Editing a minibinder against a Solanaceae PPR protein

A phenylalanine in a loop of the target, a PPR protein from Solanaceae, offered a binder both an aromatic ring to lean on and a backbone open to hydrogen bonding. The helices around it mixed nonpolar side chains with charged ones. All structures and outcomes here were computed, not measured, and real binding may differ.

Target sequence: MSLFNKLERKTEFIDITSYNIIINGLCKNGELDKAHAIFQKLSSMGLLPDVRTYTTMITGFCLQGLLDEAKDMLRKMEGDNCLPNNVTYNVIVQGYLRCRKLNEMVTFMNEMTGKGFSFDATTTKLLVKEISENPSILEMIPELHTEKKK

Starting binder: MKREESLEEKIRKLEEILEESPAQPGNFSYKTLIKILKILKSADPEEMEKLVEALFDAIALRA

This is the structural model for those sequences.
């Protein structure tokens, strides 16, 4: 019997930290469907996802190109009184950048800025690389155009 | 306006921006990001590739 199956049946002492480890391992292994199934069971086990739980699922969705699901998870965590943090926003912006969903990426950049979050090195490198390949992204960032109208 | 800003001067500006920031490794404020992007916006296609390389090298040095 796997440790996972034993822990699932003995939910009384399995905390959210243990599930975060399991979910993260499944996402890294490409087993998103299993990770998502565990996530969906947490409430029936009497467990509340925390910021790490939601962010791990968002990362998993982004790695599979499932951006609508990643966005839905972000809004779900807000609705569950679990505030997205700097890591959460950098992960989702990176997902949209990698999938070249640039209009939505700019929307998340604006959300990050409004919340006072910062851009990590990975996000910055991805953004700069996309701009080098598609300079029209620069036209989508209003702060680059203030003071330039003729 | 001064004459067209050289590639070397644009690279130097990128390096100065990174020297002044960040208090924590690898994190850039929106203000810092906008400074970087303004330099990139000024670049023609040949300059862009070299500016990106210079920026990535400078980020790696500070990682």
């Amino acid at each position: 019997m796997s440790l996972f199956n034993k822990l699932e049946r003995k939910t009384e002492f399995i905390d959210i930290t243990s599930y975060n480890i399991i979910i993260n391992g499944l996402c890294k292994n490409g087993e998103l469907d299993k990770a998502h199934a565990i996530f969906q069971k947490l409430s029936s086990m009497g467990l509340l996802p925390d910021v790490r739980t939601y962010t791990t699922m968002i990362t998993g969705f982004c790695l599979q190109g499932l951006l609508d699901e990643a966005k839905d998870m972000l809004r779900k965590m807000e609705g569950d009184n679990c505030l997205p943090n700097n890591v959460t926003y950098n992960v989702i912006v990176q997902g949209y950048l990698r999938c070249r969903k640039l209009n939505e990426m700019v929307t998340f950049m604006n959300e990050m800025t409004g919340k006072g979050f910062s851009f990590d090195a990975t996000t910055t490198k991805l953004l700069v690389k996309e701009i080098s390949e598609n300079p029209s992204i620069l036209e989508m960032i209003p702060e680059l155009h203030t003071e330039k109208k003729k | 306006m001064k004459r067209e800003e050289s590639l070397e001067e644009k690279i130097r500006k990128l390096e100065e921006i990174l020297e002044e920031s960040p208090a924590q490794p690898g994190n850039f404020s929106y203000k810092t990001l906008i400074k970087i992007l303004k330099i990139l916006k000024s670049a023609d296609p040949e300059e862009m590739e070299k500016l990106v390389e210079a920026l990535f090298d400078a980020i790696a040095l500070r990682a």

The binder had 63 residues, so every higher number below belongs to the target. At the start, binder loop residues G26 and F28 made backbone hydrogen bonds with target A121 and that phenylalanine, F119, respectively. The binder's helix 2 lay across target F119, L127, I131, E143 and L144, while helix 3 covered K125, V128 and S132. Each round edited the working design, meaning the best one so far, and was judged against it.

Round 1 tried Y30->R and A43->S, and the predicted result was far worse than the working design. Y30 in helix 2 had rested against target T113, F119 and E143 and hydrogen-bonded to E143, while A43 sat in a loop with no lasting contact. The variant could not be placed reliably on the target. Loss of the tyrosine ring was a possible cause, but the two edits were not separated.

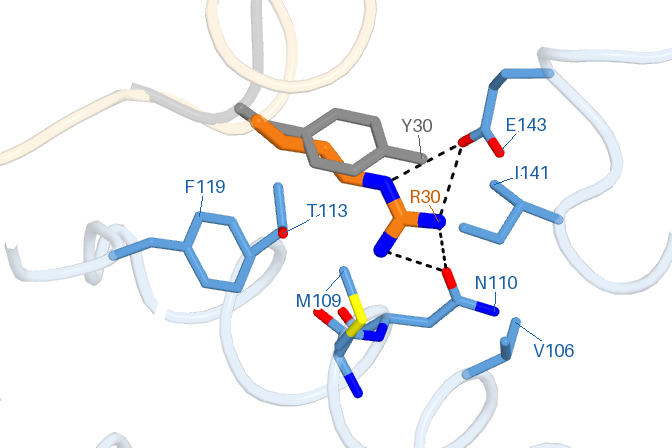
Y30->R near target T113, F119 and E143, with the old side chain gray, the new one orange and target residues blue. Each close-up shows one of several predicted models, with close polar atoms joined by dashes; only those that persist from model to model count as bonds in the text.

With I34->V and F56->A in round 2, the binder was expected to underperform the working design. In helix 2, valine kept I34's contact with target E143 but lost L144. In helix 3, alanine kept F56's contact with K125 but lost V128. Both smaller side chains probably buried less nonpolar surface, and new contacts from binder M48 to I131 and I59 to A121 did not compensate.

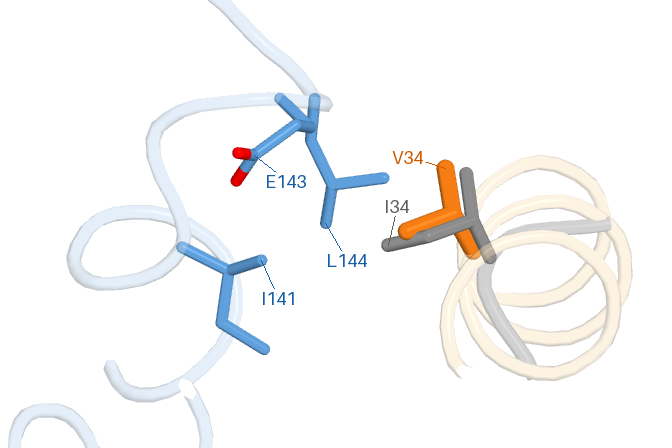
I34->V beside target I141, E143 and L144.

Round 3 brought G26->L and A63->Q: a predicted improvement. The loop glycine's backbone hydrogen bond to target A121 gave way to a leucine that only grazed F119, D120 and A121. At the chain's end, glutamine brushed A121 where alanine had made no regular contact. Such faint contacts did not explain the gain. Both edits entered the working design.

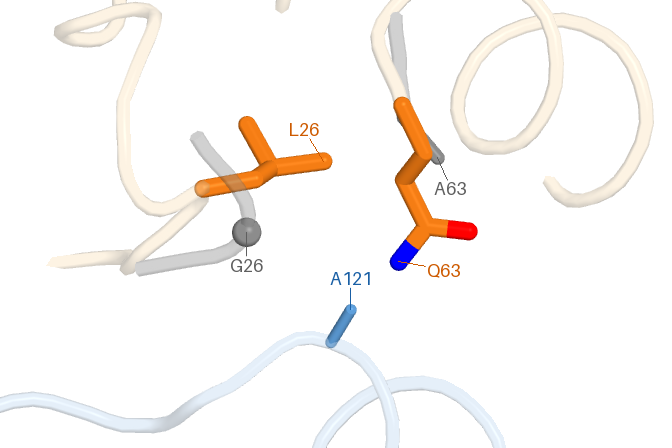
G26->L and A63->Q with target A121.

After K2->E and F28->S in round 4, predicted affinity stood far below that of the working design. K2, near the start of the chain, had held nothing on the target. F28 had paired its backbone with F119 and leaned on T124. No trustworthy complex emerged. Serine can make the same backbone bond, so the ring may have been needed to seat the loop.

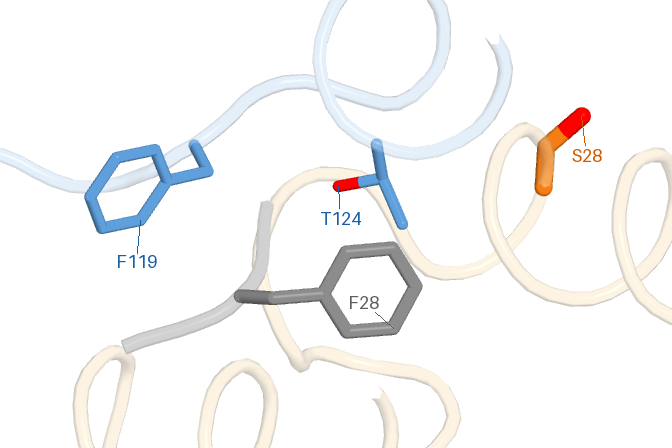
F28->S, laid onto the earlier design's pose, with target F119 and T124.

Round 5 tested F28->N and L33->K against the working design, and the prediction was much worse. L33 in helix 2 had nestled against target F119 and L127, near the site of F28. The variant's placement was uncertain, but a polar amide and a charged amine would plausibly be costly to bury against this nonpolar patch.

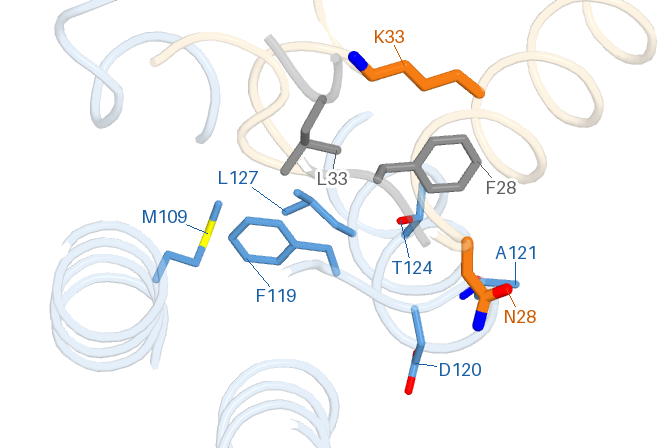
L33->K and F28->N, laid onto the earlier design's pose, with target F119, T124 and L127.

Carrying F56->Q and I59->V in round 6, the binder was expected to fall far short of the working design. F56 had covered target K125 and V128, and I59 had met K125, but neither replacement held a contact. Binder M48, V52 and L55 also let go, while helix 1 brought I11 against V128 and S132, and E15 against K125. This suggested that a less hydrophobic helix 3 had let the binder reorient.

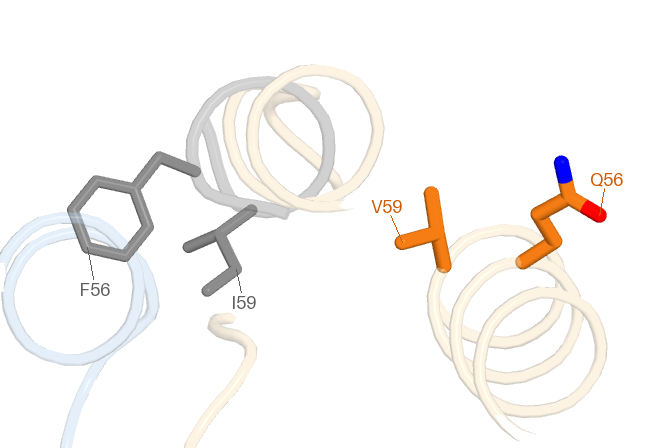
F56->Q and I59->V, with the old binder laid onto the new pose and no target residue near enough to draw.

Round 7 brought F28->K and L33->F: a severe predicted impairment. With no dependable structure, the fate of the old contacts with target F119, T124 and L127 was unknown. Lysine put a charge in place of the loop's ring, and phenylalanine may have crowded the leucine's space. A ring at position 33 evidently did not rescue this variant.

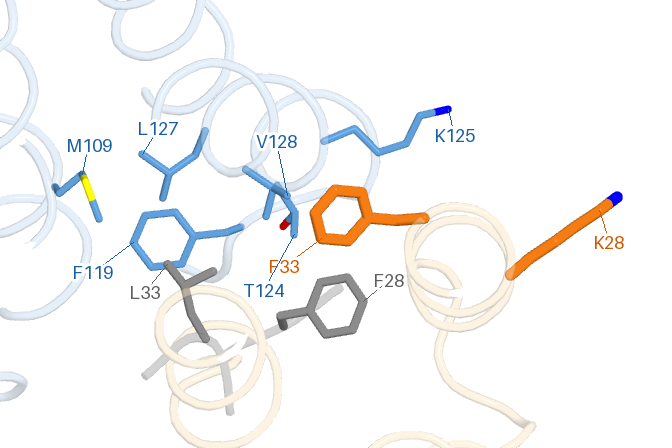
L33->F and F28->K, laid onto the earlier design's pose, with target F119, T124 and L127.

After V52->A and A60->D in round 8, modelled affinity stood above that of the working design. Both positions lay in helix 3. V52 had pressed on target V128, whereas alanine only skimmed V128 and S132. A60 had lacked a partner, but aspartate formed a salt bridge with K125. Binder N27 also gained hydrogen bonds to N86 and S118, and M48 reached I131. Charge pairing was a plausible contributor, though neither edit was tested alone. Both were carried forward.

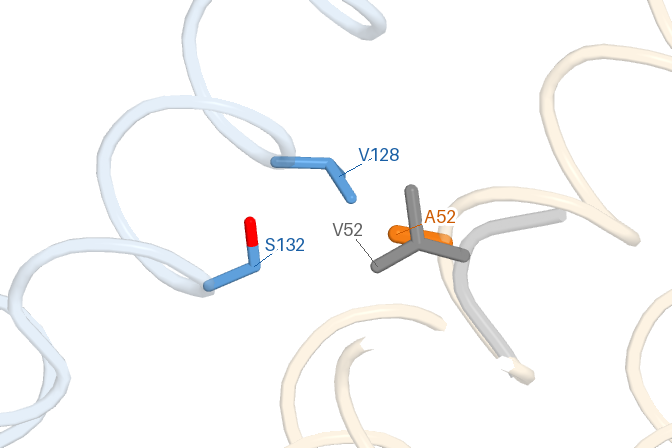
V52->A beside target V128 and S132.

Round 9 tried E15->A and E49->K, and the prediction was about equivalent to the working design. Position 15 in helix 1 had no persistent target contact before or after. Position 49 in helix 3 went from none to a glancing touch on S132. These charges seemed too peripheral to matter much, and neither edit was kept.

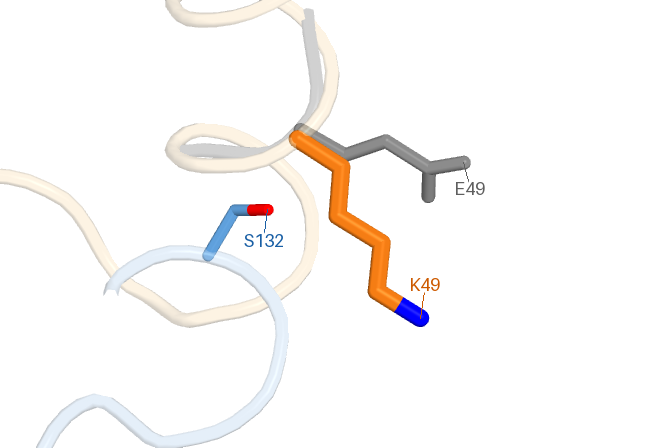
E49->K near target S132.

With R3->E and Y30->R in round 10, the binder was expected to track the working design closely. Loop position 3 stayed out of the interface. Arginine preserved the tyrosine's packing against target T113 and F119, hydrogen-bonded to N110 and T113, and met E143 with a salt bridge. Its long stem and charged tip apparently stood in for the ring and hydroxyl. The loss in round 1 may therefore have involved A43->S or the earlier background. The working design stayed unchanged.

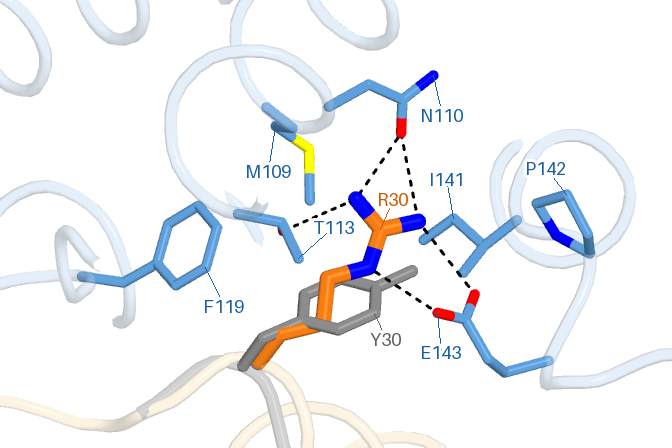
Y30->R among target N110, T113, F119 and E143.

Round 11 brought I17->V and F56->A: a large predicted impairment. Position 17 in helix 1 did not engage the target in either form. F56 by now spanned K125, V128 and K129, and alanine retained only K125. Binder N27 lost its hydrogen bonds to N86 and S118, although L26 gained a backbone bond to A121. The missing ring was the likelier cause, but I17->V could have disturbed the binder's own fold.

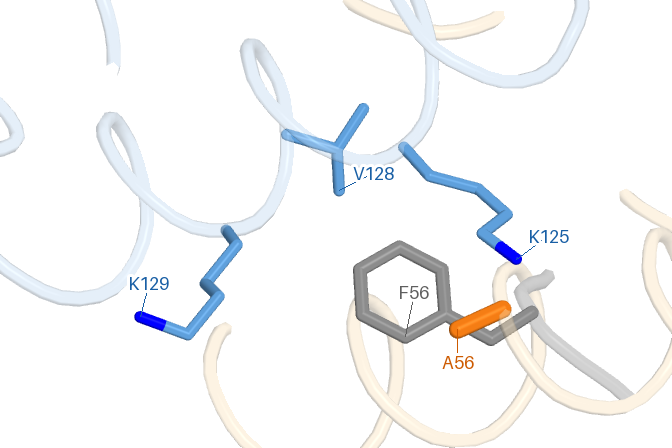
F56->A facing target K125, V128 and K129.

After M48->Q and F56->Y in round 12, computed affinity stood below that of the working design. M48 in helix 3 had lain against target I131, S132 and P135, and glutamine gave up that patch. Tyrosine held K125 and V128 but not K129, while binder L33 picked up T124. Both edits added polarity where nonpolar packing seemed to be preferred.

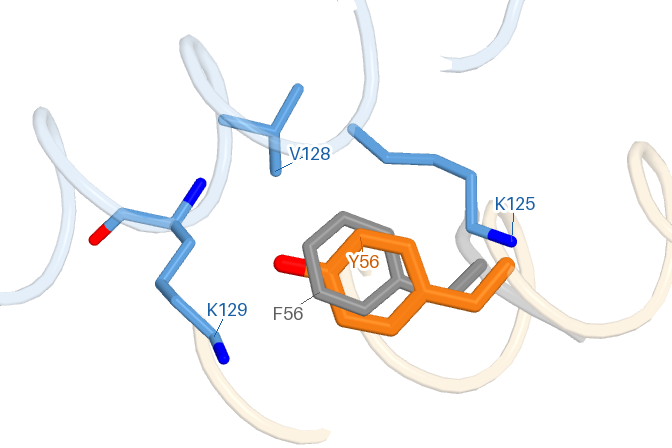
F56->Y facing target K125, V128 and K129.

Round 13 set L37->K and F56->V against the working design, and the prediction was worse. L37 in helix 2 had sat against target I131 and L144. Lysine instead lay along L138 and I141, hydrogen-bonded to their backbones and formed a salt bridge with E143. V56 kept K125 and K129 but lost V128. Binder Y30, L40 and I59 gained packing, yet N27 lost N86 and D120, and Y30 lost its hydrogen bond to E143. The new polar bonds apparently did not repay what was given up.

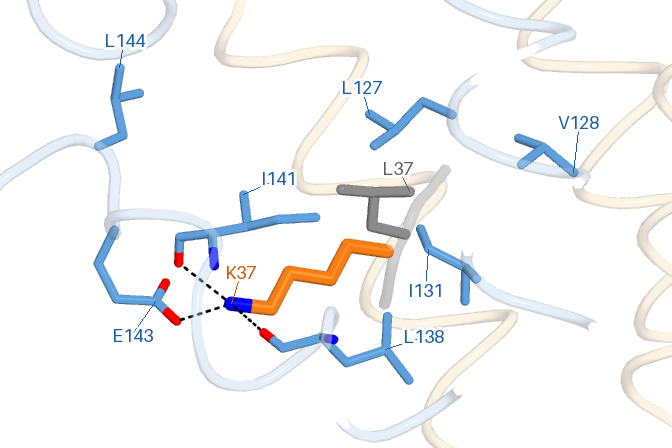
L37->K among target I131, L138, I141, E143 and L144.

With S29->L and L40->R in round 14, the binder was expected to trail the working design badly. Loop residue S29 had only brushed target S118 and F119, while L40 in helix 2 had covered V128. The variant found no convincing position. A long, charged arginine would be a poor match for that valine, though the loop edit may also have contributed.

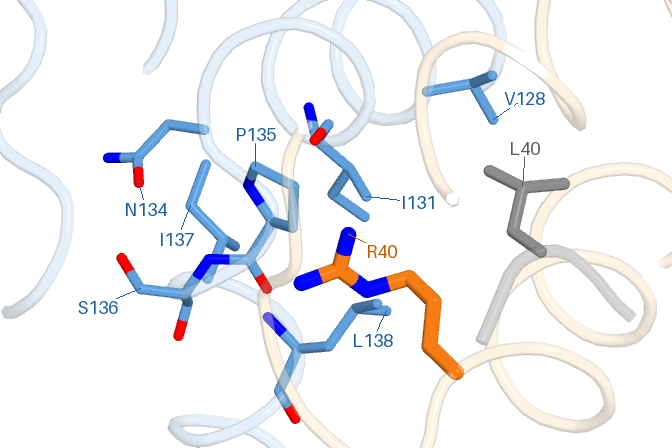
L40->R, laid onto the earlier design's pose, near target V128, I131 and L138.

Round 15 brought S29->P and L33->R: a steep predicted decline. The complex was too uncertain for new contacts to be read. Arginine put a charge where leucine had met target F119 and L127, as lysine had in round 5. Proline, which restricts the backbone, may also have distorted the loop beside S118 and F119.

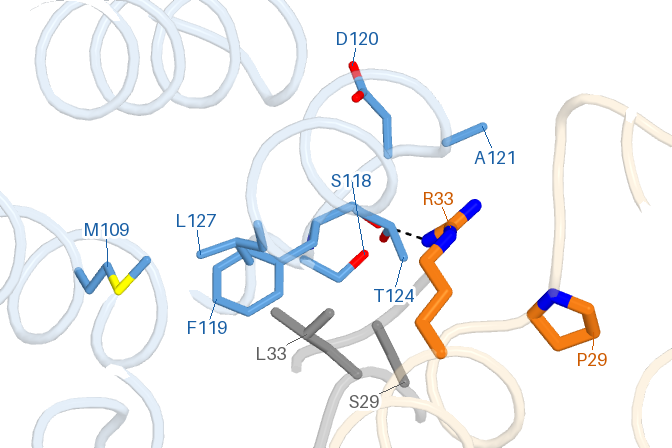
L33->R and S29->P near target S118, F119 and L127.

After F28->Y and K38->S in round 16, predicted affinity was lower than the working design's. Tyrosine kept both the backbone bond to target F119 and the contact with T124. In helix 2, serine scarcely reached L144, against which K38 had rested, and binder N27 lost its bonds to N86 and S118. An aromatic ring seemed to preserve the docking, but the added hydroxyl or the loss of lysine's long stem could have carried a cost.

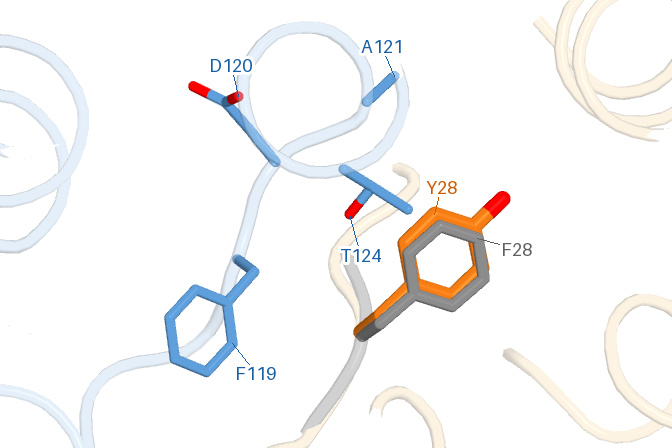
F28->Y with target F119, D120, A121 and T124.

Round 17 tested L26->I and F28->Q, and the predicted result was far worse than the working design. L26 had made only light contact with target D120 and A121, whereas F28 had engaged F119 and T124. As with every variant lacking a ring at position 28, no reliable binding mode appeared, which pointed to glutamine as the likelier cause.

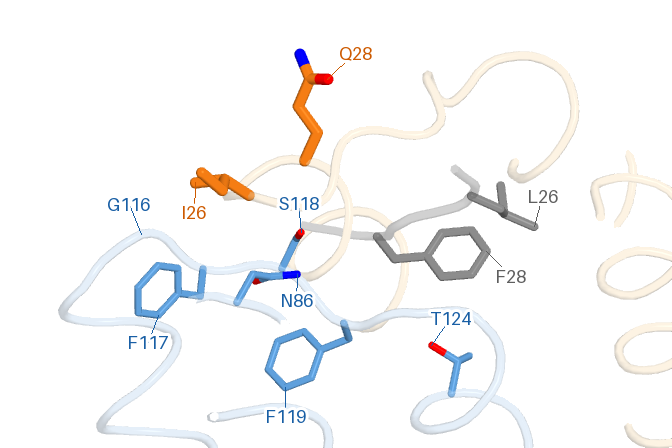
L26->I and F28->Q, laid onto the earlier design's pose, with target N86, S118, F119 and T124.

With L26->A and L37->Q in round 18, the binder was expected to bind much more weakly than the working design. L26 had skimmed target D120 and A121, and L37 had lain against I131 and L144. The new complex could not be modelled with confidence. Glutamine, like lysine before it, probably suited those nonpolar neighbors poorly, although a share for L26->A could not be excluded.

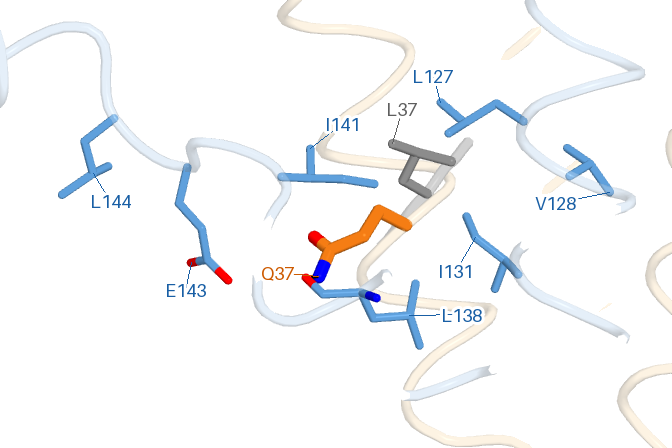
L37->Q near target L127, I131, L138 and L144.

The best design overall came from round 8. It carried G26->L, V52->A, A60->D and A63->Q, had a confidently modelled interface, and was predicted to bind better than the start.

Final binder: MKREESLEEKIRKLEEILEESPAQPLNFSYKTLIKILKILKSADPEEMEKLAEALFDAIDLRQ

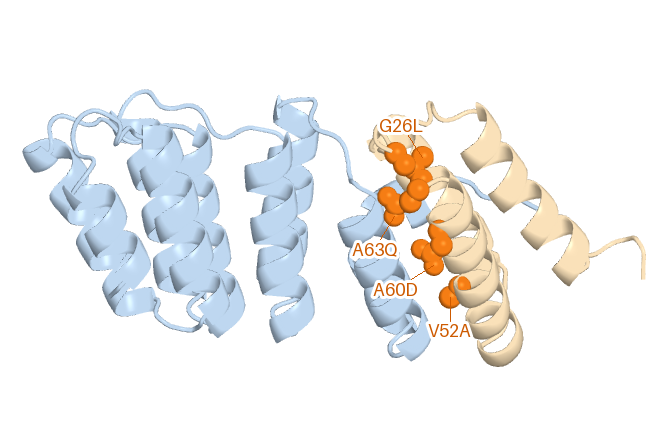
The whole final complex, with the target pale blue, the binder pale orange and side chains that differ from the start as orange spheres.

Because edits came in pairs, the preferences of single positions remained inferences. In the binder's loop, the predictions favored phenylalanine at 28, lying against target T124 with its backbone bonded to F119, and N27 within reach of N86 and S118. Along helix 2 they favored aliphatic side chains at 33, 34, 37 and 40 to cover F119, L127, V128, I131 and L144. Position 30 accepted tyrosine or, in the later design, arginine, each able to lie against F119 and bond to E143.

On helix 3 the predictions favored M48 by target I131, phenylalanine at 56 across K125, V128 and K129, nonpolar support from L55 and I59, and an aspartate at 60 to pair with K125, accompanied by alanine at 52. They disfavored variants that removed the ring at 28, replaced F56, or put polar or charged side chains at 33, 37, 40 or 48. The preferred binder kept the middle of its interface hydrophobic and placed polar groups where the target offered them a partner.